# Reading a nanobody interface on a DUF4224 protein, mutant by mutant

The surface this nanobody covers is mostly helical, with polar side chains beside a hydrophobic patch and a few loop residues around it. It belongs to a DUF4224 domain-containing protein from Comamonadaceae, and the sequence here may be just one domain. All structures and binding effects below come from prediction, with no bench experiment behind them.

Target sequence: MSEYLSNAELHQLTGYARSAEQTAWLKFRSIPHKQDGSRVIVSRVHVQSWLEGKPVLARAGMNVAAIR

Starting nanobody: EVQLVESGGGVVQPGRSLRLSCAASGFTFSGYFMHWVRQAPGKGLEWIGNIFSSGGTFYNPSLKSLVTISRDDSTNTLYLQMNSLRAEDTAIYYCARLLNMNLGPGAAGSYWGKGTLVTVSS

Modelled complex:
């Protein structure tokens, strides 16, 4: 089902396997979602919309100068 | 030990295309979602996009029309195709294995390559 994230993709997106933590991650970021039993449903369109409101990604724990 | 090695960088003329590769080892590549990130001279890191273990992708909206990310799980290789290159695309390009799409604090457990330099020069 390409319209919605798979369970594996949702796990990768949020970093969490459990629905309560996934829901909290999404809610904090205002990404629309719906619960269907134990599964959290998120559309790809809504994730893309969230990305459109985001600035340049910053990395905690990485120092680019130290890598050189 | 996790290793990511980028290649394919170099000097290209504006308007040209370039494909970068990232060779992965030390982990089960097919099970991980992967990212491309770049850093232009004197600037911060800019996220380009990701590819899930499923092959699904998301892109930075400002770069979406210019880039395509793909993976070949049989060769443990991540690719970045860039088209219509401009001088502002001059940067060091990194592949990365990140824990999630957390764009702020909590990016623990990340692994990065050394980067490959792309210079777009007229």
């Amino acid at each position: 089902m390409s319209e919605y994230l798979s369970n594996a993709e949702l796990h990768q997106l949020t970093g969490y396997a459990r629905s309560a933590e996934q829901t909290a991650w999404l809610k904090f970021r205002s990404i629309p979602h719906k619960q269907d039993g134990s599964r959290v449903i998120v559309s790809r369109v809504h994730v893309q919309s969230w990305l459109e409101g985001k600035p340049v990604l910053a990395r905690a724990g990485m120092n680019v100068a130290a890598i050189r | 030990e996790v290793q990511l090695v980028e290649s394919g960088g170099g000097v290209v003329q504006p308007g040209r295309s370039l494909r970068l590769s990232c060779a992965a080892s030390g982990f089960t590549f097919s099970g991980y979602f992967m990212h491309w990130v770049r850093q232009a001279p004197g600037k911060g890191l800019e996220w380009i996009g990701n590819i899930f273990s499923s092959g699904g992708t998301f892109y930075n909206p400002s770069l979406k029309s210019l880039v395509t990310i793909s993976r070949d799980d049989s060769t443990n290789t991540l690719y970045l195709q860039m088209n219509s290159l401009r001088a502002e695309d001059t940067a060091i390009y990194y592949c990365a294995r990140l824990l999630n799409m957390n764009l702020g604090p909590g990016a623990a457990g990340s692994y990065w390559g050394k980067g490959t330099l792309v210079t777009v020069s007229s």

Numbering runs sequentially along each chain, with no antibody scheme applied. At the start, the binder's CDR1 and CDR2 meet target E9, Q12 and L13, while CDR2 and nearby framework cover the target helix from R44 to E52. CDR3 reaches target L13, T14, W25 and R29, among others. Every mutation is in the binder, and each mutant is built on and compared with the best design so far, the incumbent.

## 1. S53→G + S54→D + A107→L

In CDR2, S53 hydrogen bonds to target Q12 through both backbone and side chain, and S54 hydrogen bonds to target E9. A107 in CDR3 has no steady partner.

The mutant underperforms in silico and cannot be placed reliably on the target. Glycine removes a hydroxyl and aspartate puts an acid beside a glutamate. Either could hurt, but the three mutations are not separated.

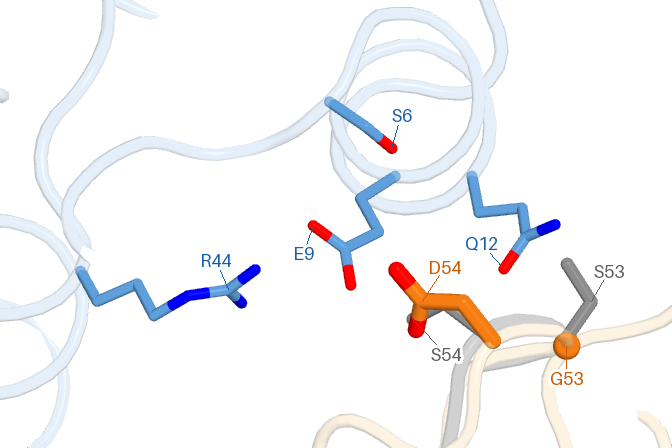
S54→D and S53→G are laid onto the incumbent's pose near target S6, E9, Q12 and R44, with old side chains gray, new ones orange and target residues blue. In every panel, a dashed line is a polar contact in that particular model; only those that persist from model to model count as bonds in the text.

## 2. Y32→S

Y32 sits in CDR1 and makes no lasting contact with the target.

Predicted affinity increases, so this mutant becomes the incumbent. Serine only grazes target Q12, which hardly explains the gain. Removing a bulky ring may let neighboring binder residues settle better against the target.

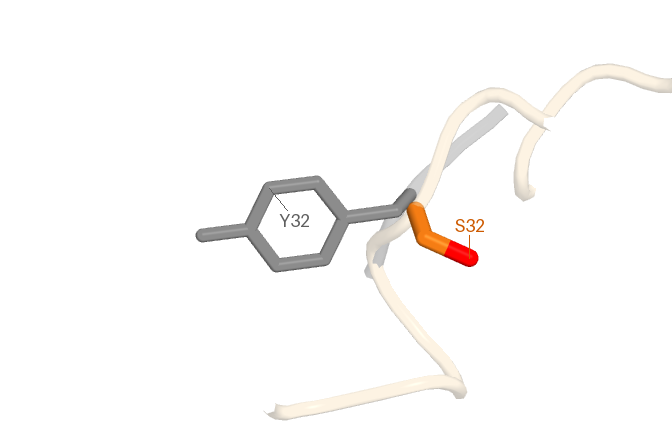
Y32→S is shown with no target residue close enough to draw.

## 3. F58→Q

F58 in CDR2 lies against target L5, R44, V47, Q48 and L51.

Predicted affinity decreases sharply, and no trustworthy binding mode remains. Glutamine's polar amide is probably a poor substitute for a phenyl ring on a patch built from leucines, a valine and the carbon stems of polar side chains.

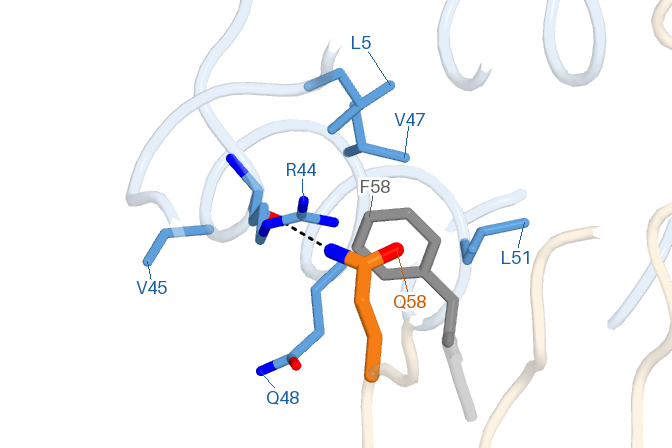
F58→Q appears among target L5, R44, V45, V47, Q48 and L51.

## 4. F33→D

The ring of F33, in CDR1, rests on target Q12.

This mutant underperforms badly in silico, with its position on the target unresolved. Aspartate likely gives up the broad face that covers the glutamine, and it brings a charge that is costly to shield from water.

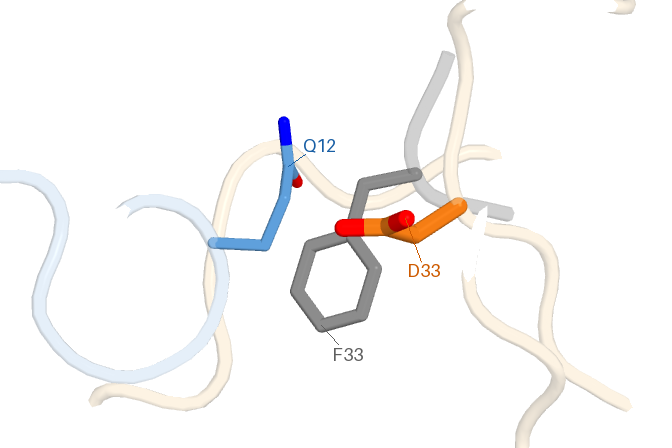
F33→D is shown beside target Q12.

## 5. S54→R

S54 in CDR2 sits against target E9 and hydrogen bonds to it.

Predicted affinity decreases, and the complex is no longer well defined. Arginine could pair with glutamate in principle, but a short hydroxyl at the appropriate distance may suit this spot better than a long side chain of complementary charge.

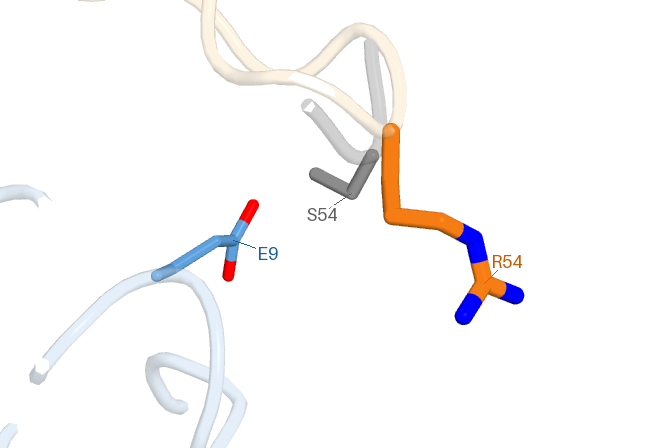
S54→R is shown beside target E9.

## 6. F58→W + L103→V

F58 covers the patch around target V47 and L51, while L103 in CDR3 leans on target L57.

The pair falls far below the incumbent in silico and yields no dependable pose. Tryptophan may be too large for the patch, and valine may be too short to reach its partner. Neither is tested alone.

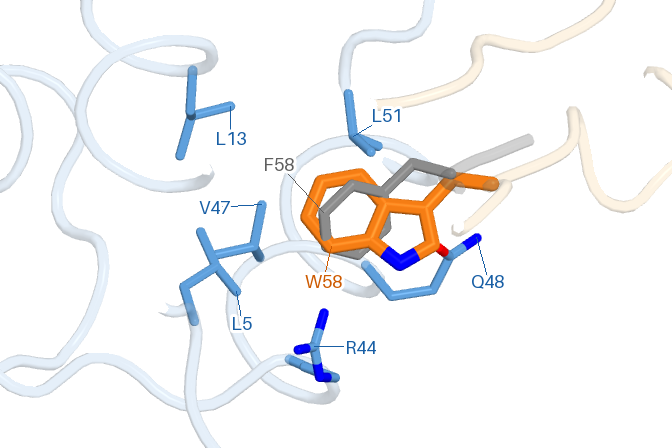
F58→W is drawn with target L5, L13, R44, V47, Q48 and L51.

## 7. S53→I + G104→L + P105→Q

S53 hydrogen bonds to target Q12. In CDR3, G104 brushes target A58 and A60, and P105 rests against that same A60.

The mutant underperforms in silico, and its contacts are too uncertain to read. Isoleucine lacks the serine hydroxyl, and replacing a glycine and proline together could reshape CDR3, so there are several possible causes.

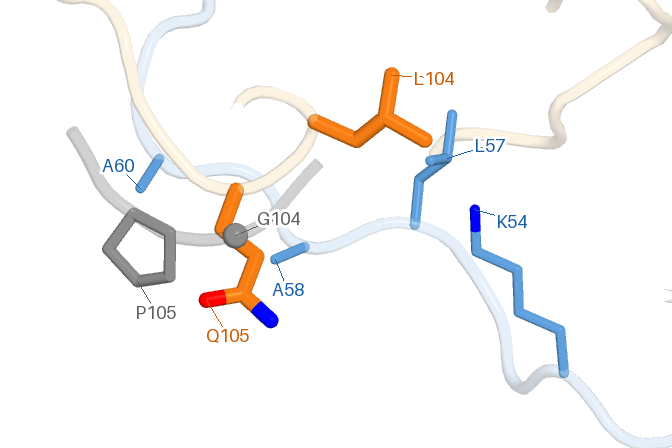
G104→L and P105→Q are laid onto the incumbent's pose near target K54, L57, A58 and A60.

## 8. N102→G

N102 in CDR3 forms a hydrogen bond with target R29.

Predicted affinity is essentially unchanged, and the incumbent stays. The binder shifts, glycine only skims target W25 and R29, and the backbone of binder Y59 loses its hydrogen bond to target Q48. Both lost bonds therefore look dispensable, unless the new pose compensates for them.

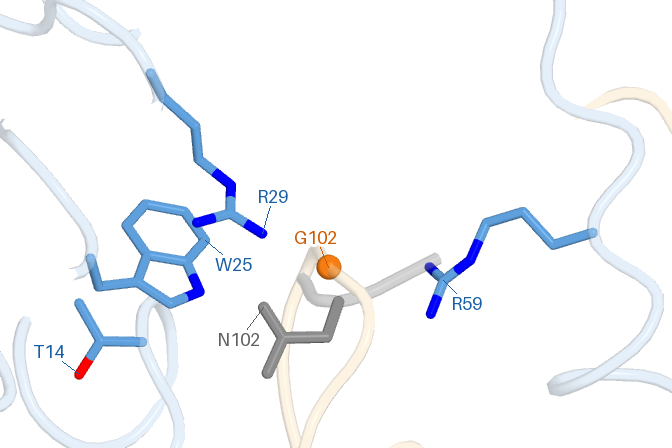
N102→G appears with target T14, W25, R29 and R59.

## 9. S53→I + L99→I + G106→S

S53 hydrogen bonds to target Q12, which L99 in CDR3 touches only lightly. G106, also in CDR3, has no stable contact.

A large decrease in predicted affinity follows, with no credible docking. S53→I is shared with mutant 7, which casts suspicion on a branched hydrophobe at this polar contact, although the CDR3 mutations could contribute.

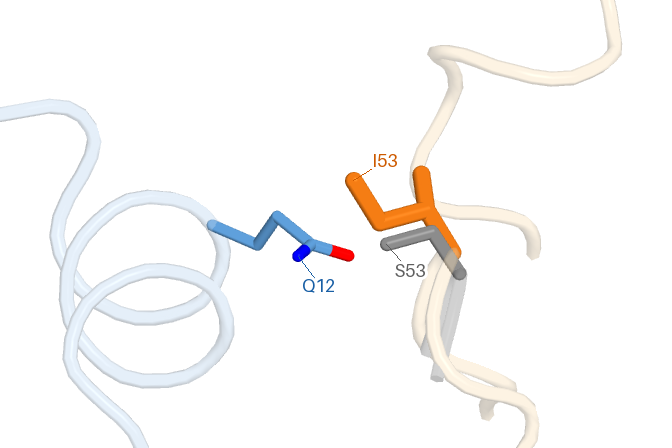
S53→I is shown beside target Q12.

## 10. F58→L + N100→G + M101→F

F58 spans its patch from target L5 to the helix carrying V47 and L51. In CDR3, N100 lies against target T14 and G15, while M101 contacts target L13 and W25 and shares a backbone hydrogen bond with that leucine.

The combination underperforms in silico. In a shifted pose, L58 keeps only target V47 and L51, and G100 skims target Q12 through G15. F101 retains the methionine's contacts and adds target W50 and L51. The smaller footprint at binder position 58 may outweigh that addition, but the effects cannot be assigned individually.

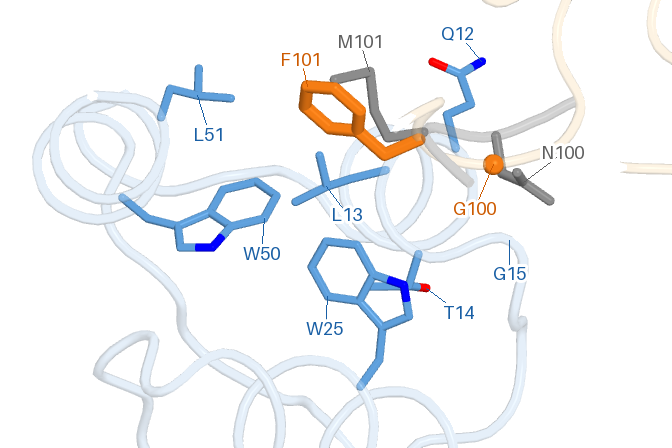
M101→F and N100→G are drawn with target Q12, L13, T14, G15, W25, W50 and L51.

## 11. L99→K

L99 in CDR3 makes only glancing contact with target Q12.

Lysine outperforms leucine in silico, and the new incumbent carries Y32→S + L99→K. K99 brushes target Q12 and G15 without forming a salt bridge, so the contacts offer little explanation. A charged tip may simply suit a partly exposed position.

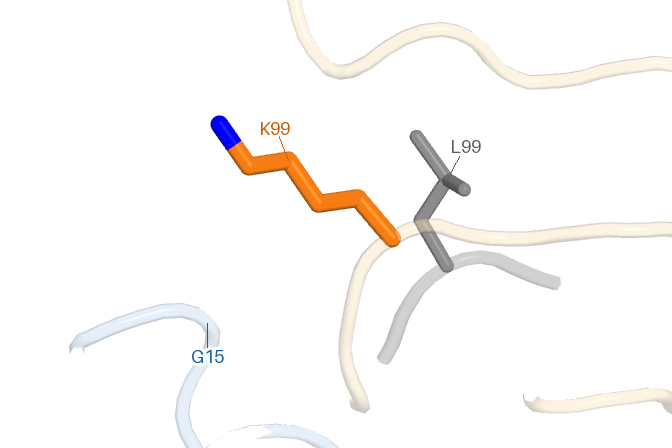
L99→K is shown near target G15.

## 12. S32→H

S32 in CDR1 is in faint contact with target Q12.

Predicted affinity decreases. Histidine finds no steady partner, and the changes occur elsewhere. Binder G31 loses its backbone hydrogen bond to target Q12, F33 loses target L13, and F58 loses target L5, although L103 gains target L57. A ring here appears to disturb how other binder residues sit.

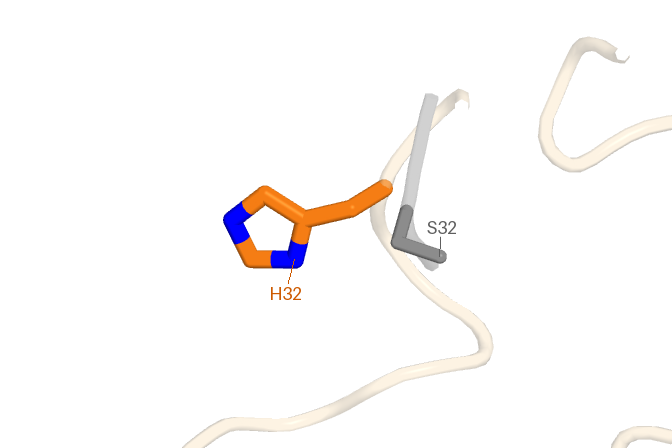
S32→H is shown with no target residue within drawing range.

## 13. S32→F

The same serine, at the fringe of target Q12, now becomes phenylalanine.

This mutant also underperforms in silico. F32 has no lasting contact, and binder G31, F33 and F58 suffer the same losses as with histidine, while binder W47 and L103 pick up target L57. Tyrosine, histidine and phenylalanine all trail serine despite differing in polarity, which points to bulk as the problem.

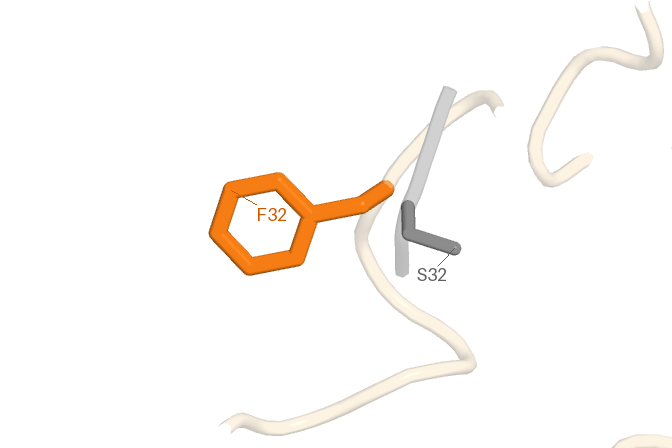
S32→F is shown without target residues, as none lies close enough.

## 14. S53→R + Y59→A + K99→Q

S53 hydrogen bonds to target Q12. Y59 in CDR2 lightly touches target Q48 and L51, and K99 grazes target Q12 and G15.

Predicted affinity drops steeply, leaving no reliable picture of the complex. Every mutant that replaces S53 has lost ground, consistent with a need for its small hydroxyl side chain, though each carries other mutations too.

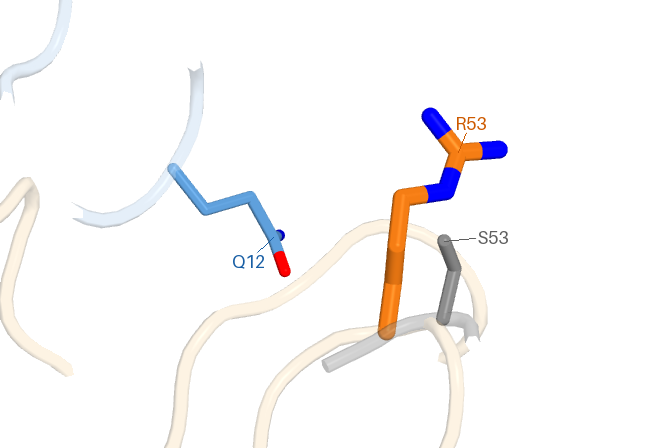
S53→R is shown beside target Q12.

## 15. F58→N

In the incumbent, F58 still contacts target L5, R44, V47, Q48 and L51.

Asparagine underperforms by a wide margin in silico, and the binder has no convincing placement. The result echoes glutamine and strengthens the inference that this patch needs nonpolar cover that an amide cannot give.

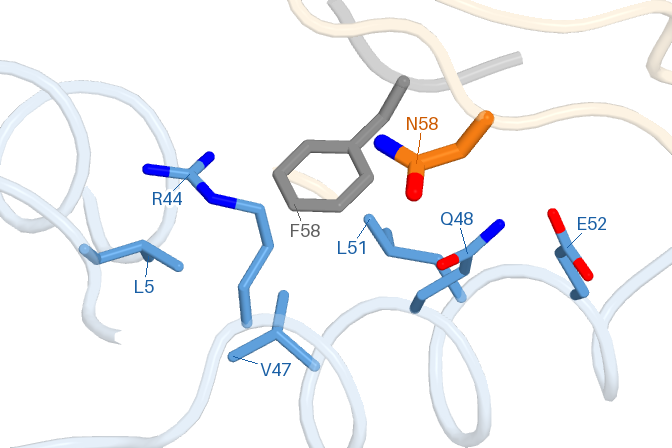
F58→N appears among target L5, R44, V47, Q48, L51 and E52.

## 16. N100→G + N102→E

N100 lies against target T14 and G15 and hydrogen bonds to the threonine's backbone. N102, further along CDR3, hydrogen bonds to target R29.

Predicted affinity increases greatly, and both mutations enter the incumbent. The pose shifts, G100 skims target Q12 through G15, and K99 now sits firmly against target G15. E102 has no steady contact, so a salt bridge to target R29 is not supported.

Glycine may let the loop lie closer to the target. However, N100→G is never tested alone and also appears in the underperforming mutant 10, so the credit belongs to the pair.

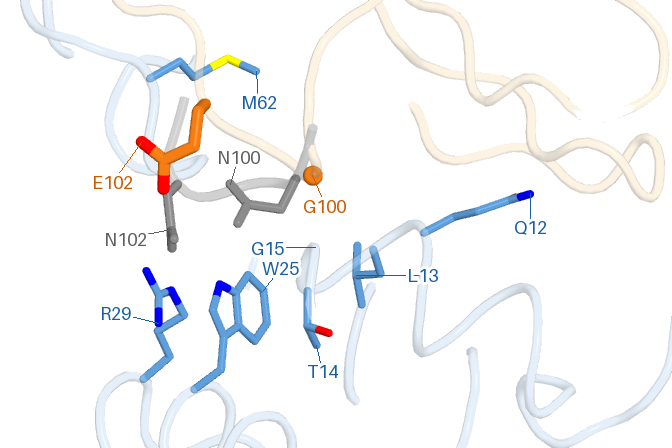
N100→G and N102→E are drawn with target Q12, L13, T14, G15, W25, R29 and M62.

## 17. F33→Y + E102→N + G104→D

F33 in CDR1 rests on target Q12 and L13. In CDR3, E102 has no regular partner and G104 just reaches target G61.

The mutant outperforms the incumbent in silico and replaces it, restoring asparagine at position 102. Y33 keeps only target Q12, and neither N102 nor D104 makes a steady contact. As the pose shifts, binder G100 gains a backbone-to-backbone hydrogen bond with target Q12, while K99 loses its close contact with target G15. That new bond may explain the gain, but which mutation brings it about is unclear.

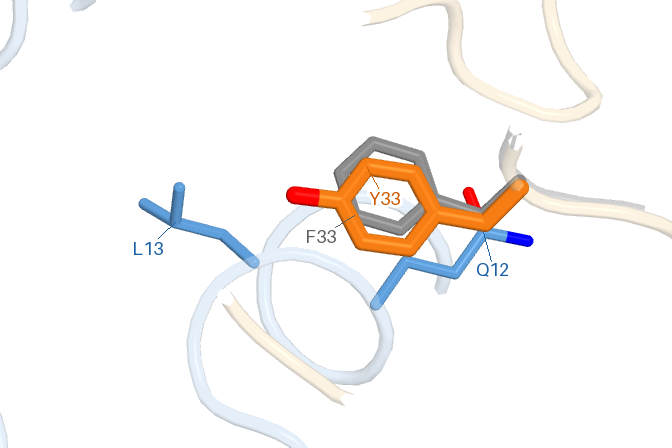
F33→Y is shown with target Q12 and L13.

## 18. Y33→L + M101→L

Y33 covers target Q12, and M101 in CDR3 nestles against target L13 and W25.

Predicted affinity decreases substantially. L33 still contacts target Q12, but L101 meets target W50 in place of the methionine's partners. Binder G100 loses its backbone bond to target Q12, and K99 regains target G15. Branched leucine may lack methionine's reach, or the loss of the ring at position 33 may unsettle the pose.

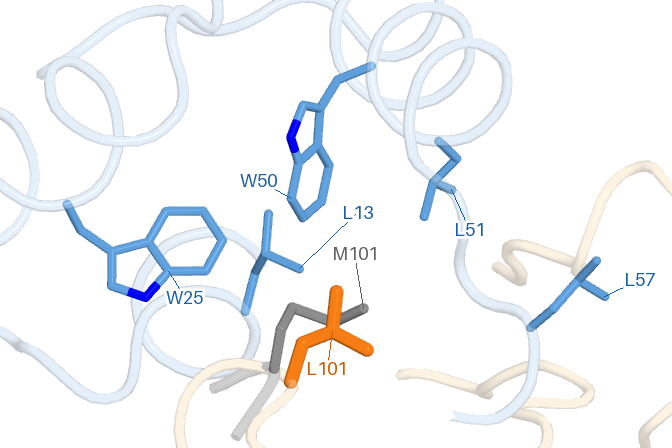
M101→L is drawn with target L13, W25, W50, L51 and L57.

## 19. F52→Y

F52 in CDR2 presses against target E9, Q12 and L13.

With just one added hydroxyl, the mutant underperforms severely in silico and has no well-supported pose. The ring probably occupies a snug site with no room, or no hydrogen bond partner, for a polar tip.

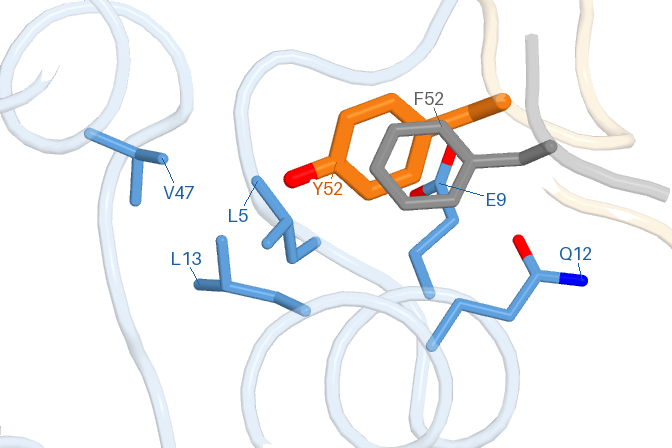
F52→Y appears among target L5, E9, Q12, L13 and V47.

## The best design and what this target wants

Mutant 17 is the best overall, with predicted affinity far above the start and a confidently modelled interface. Relative to the starting nanobody, it carries Y32→S + F33→Y + L99→K + N100→G + G104→D.

Final sequence: EVQLVESGGGVVQPGRSLRLSCAASGFTFSGSYMHWVRQAPGKGLEWIGNIFSSGGTFYNPSLKSLVTISRDDSTNTLYLQMNSLRAEDTAIYYCARLKGMNLDPGAAGSYWGKGTLVTVSS

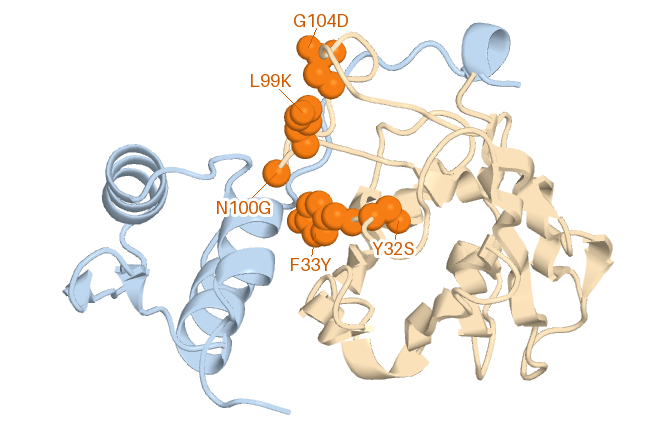
The whole final complex shows the target in pale blue and the binder in pale orange, with side chains that differ from the start as orange spheres.

The predictions favor a binder that holds two neighboring parts of the target. Around target E9, Q12 and L13, they favor phenylalanine at binder position 52, an aromatic ring at 33, and small hydrogen-bonding serines at 53 and 54, with the backbone of binder G100 also bonding to target Q12. On the patch around target V47 and L51, they favor phenylalanine at 58, flanked by framework W47 and P61. Binder M101 supplies flexible hydrophobic contact with target L13 and W25. The preferences at 53, 100 and 101 are less certain because they rest on combined mutations.

At the edge of the interface, the predictions favor a small residue at binder position 32 and lysine over leucine at 99, while the hydrogen bond from 102 to target R29 appears optional. They argue against rings at 32, aspartate at 33, tyrosine at 52, arginine at 54 and polar amides at 58.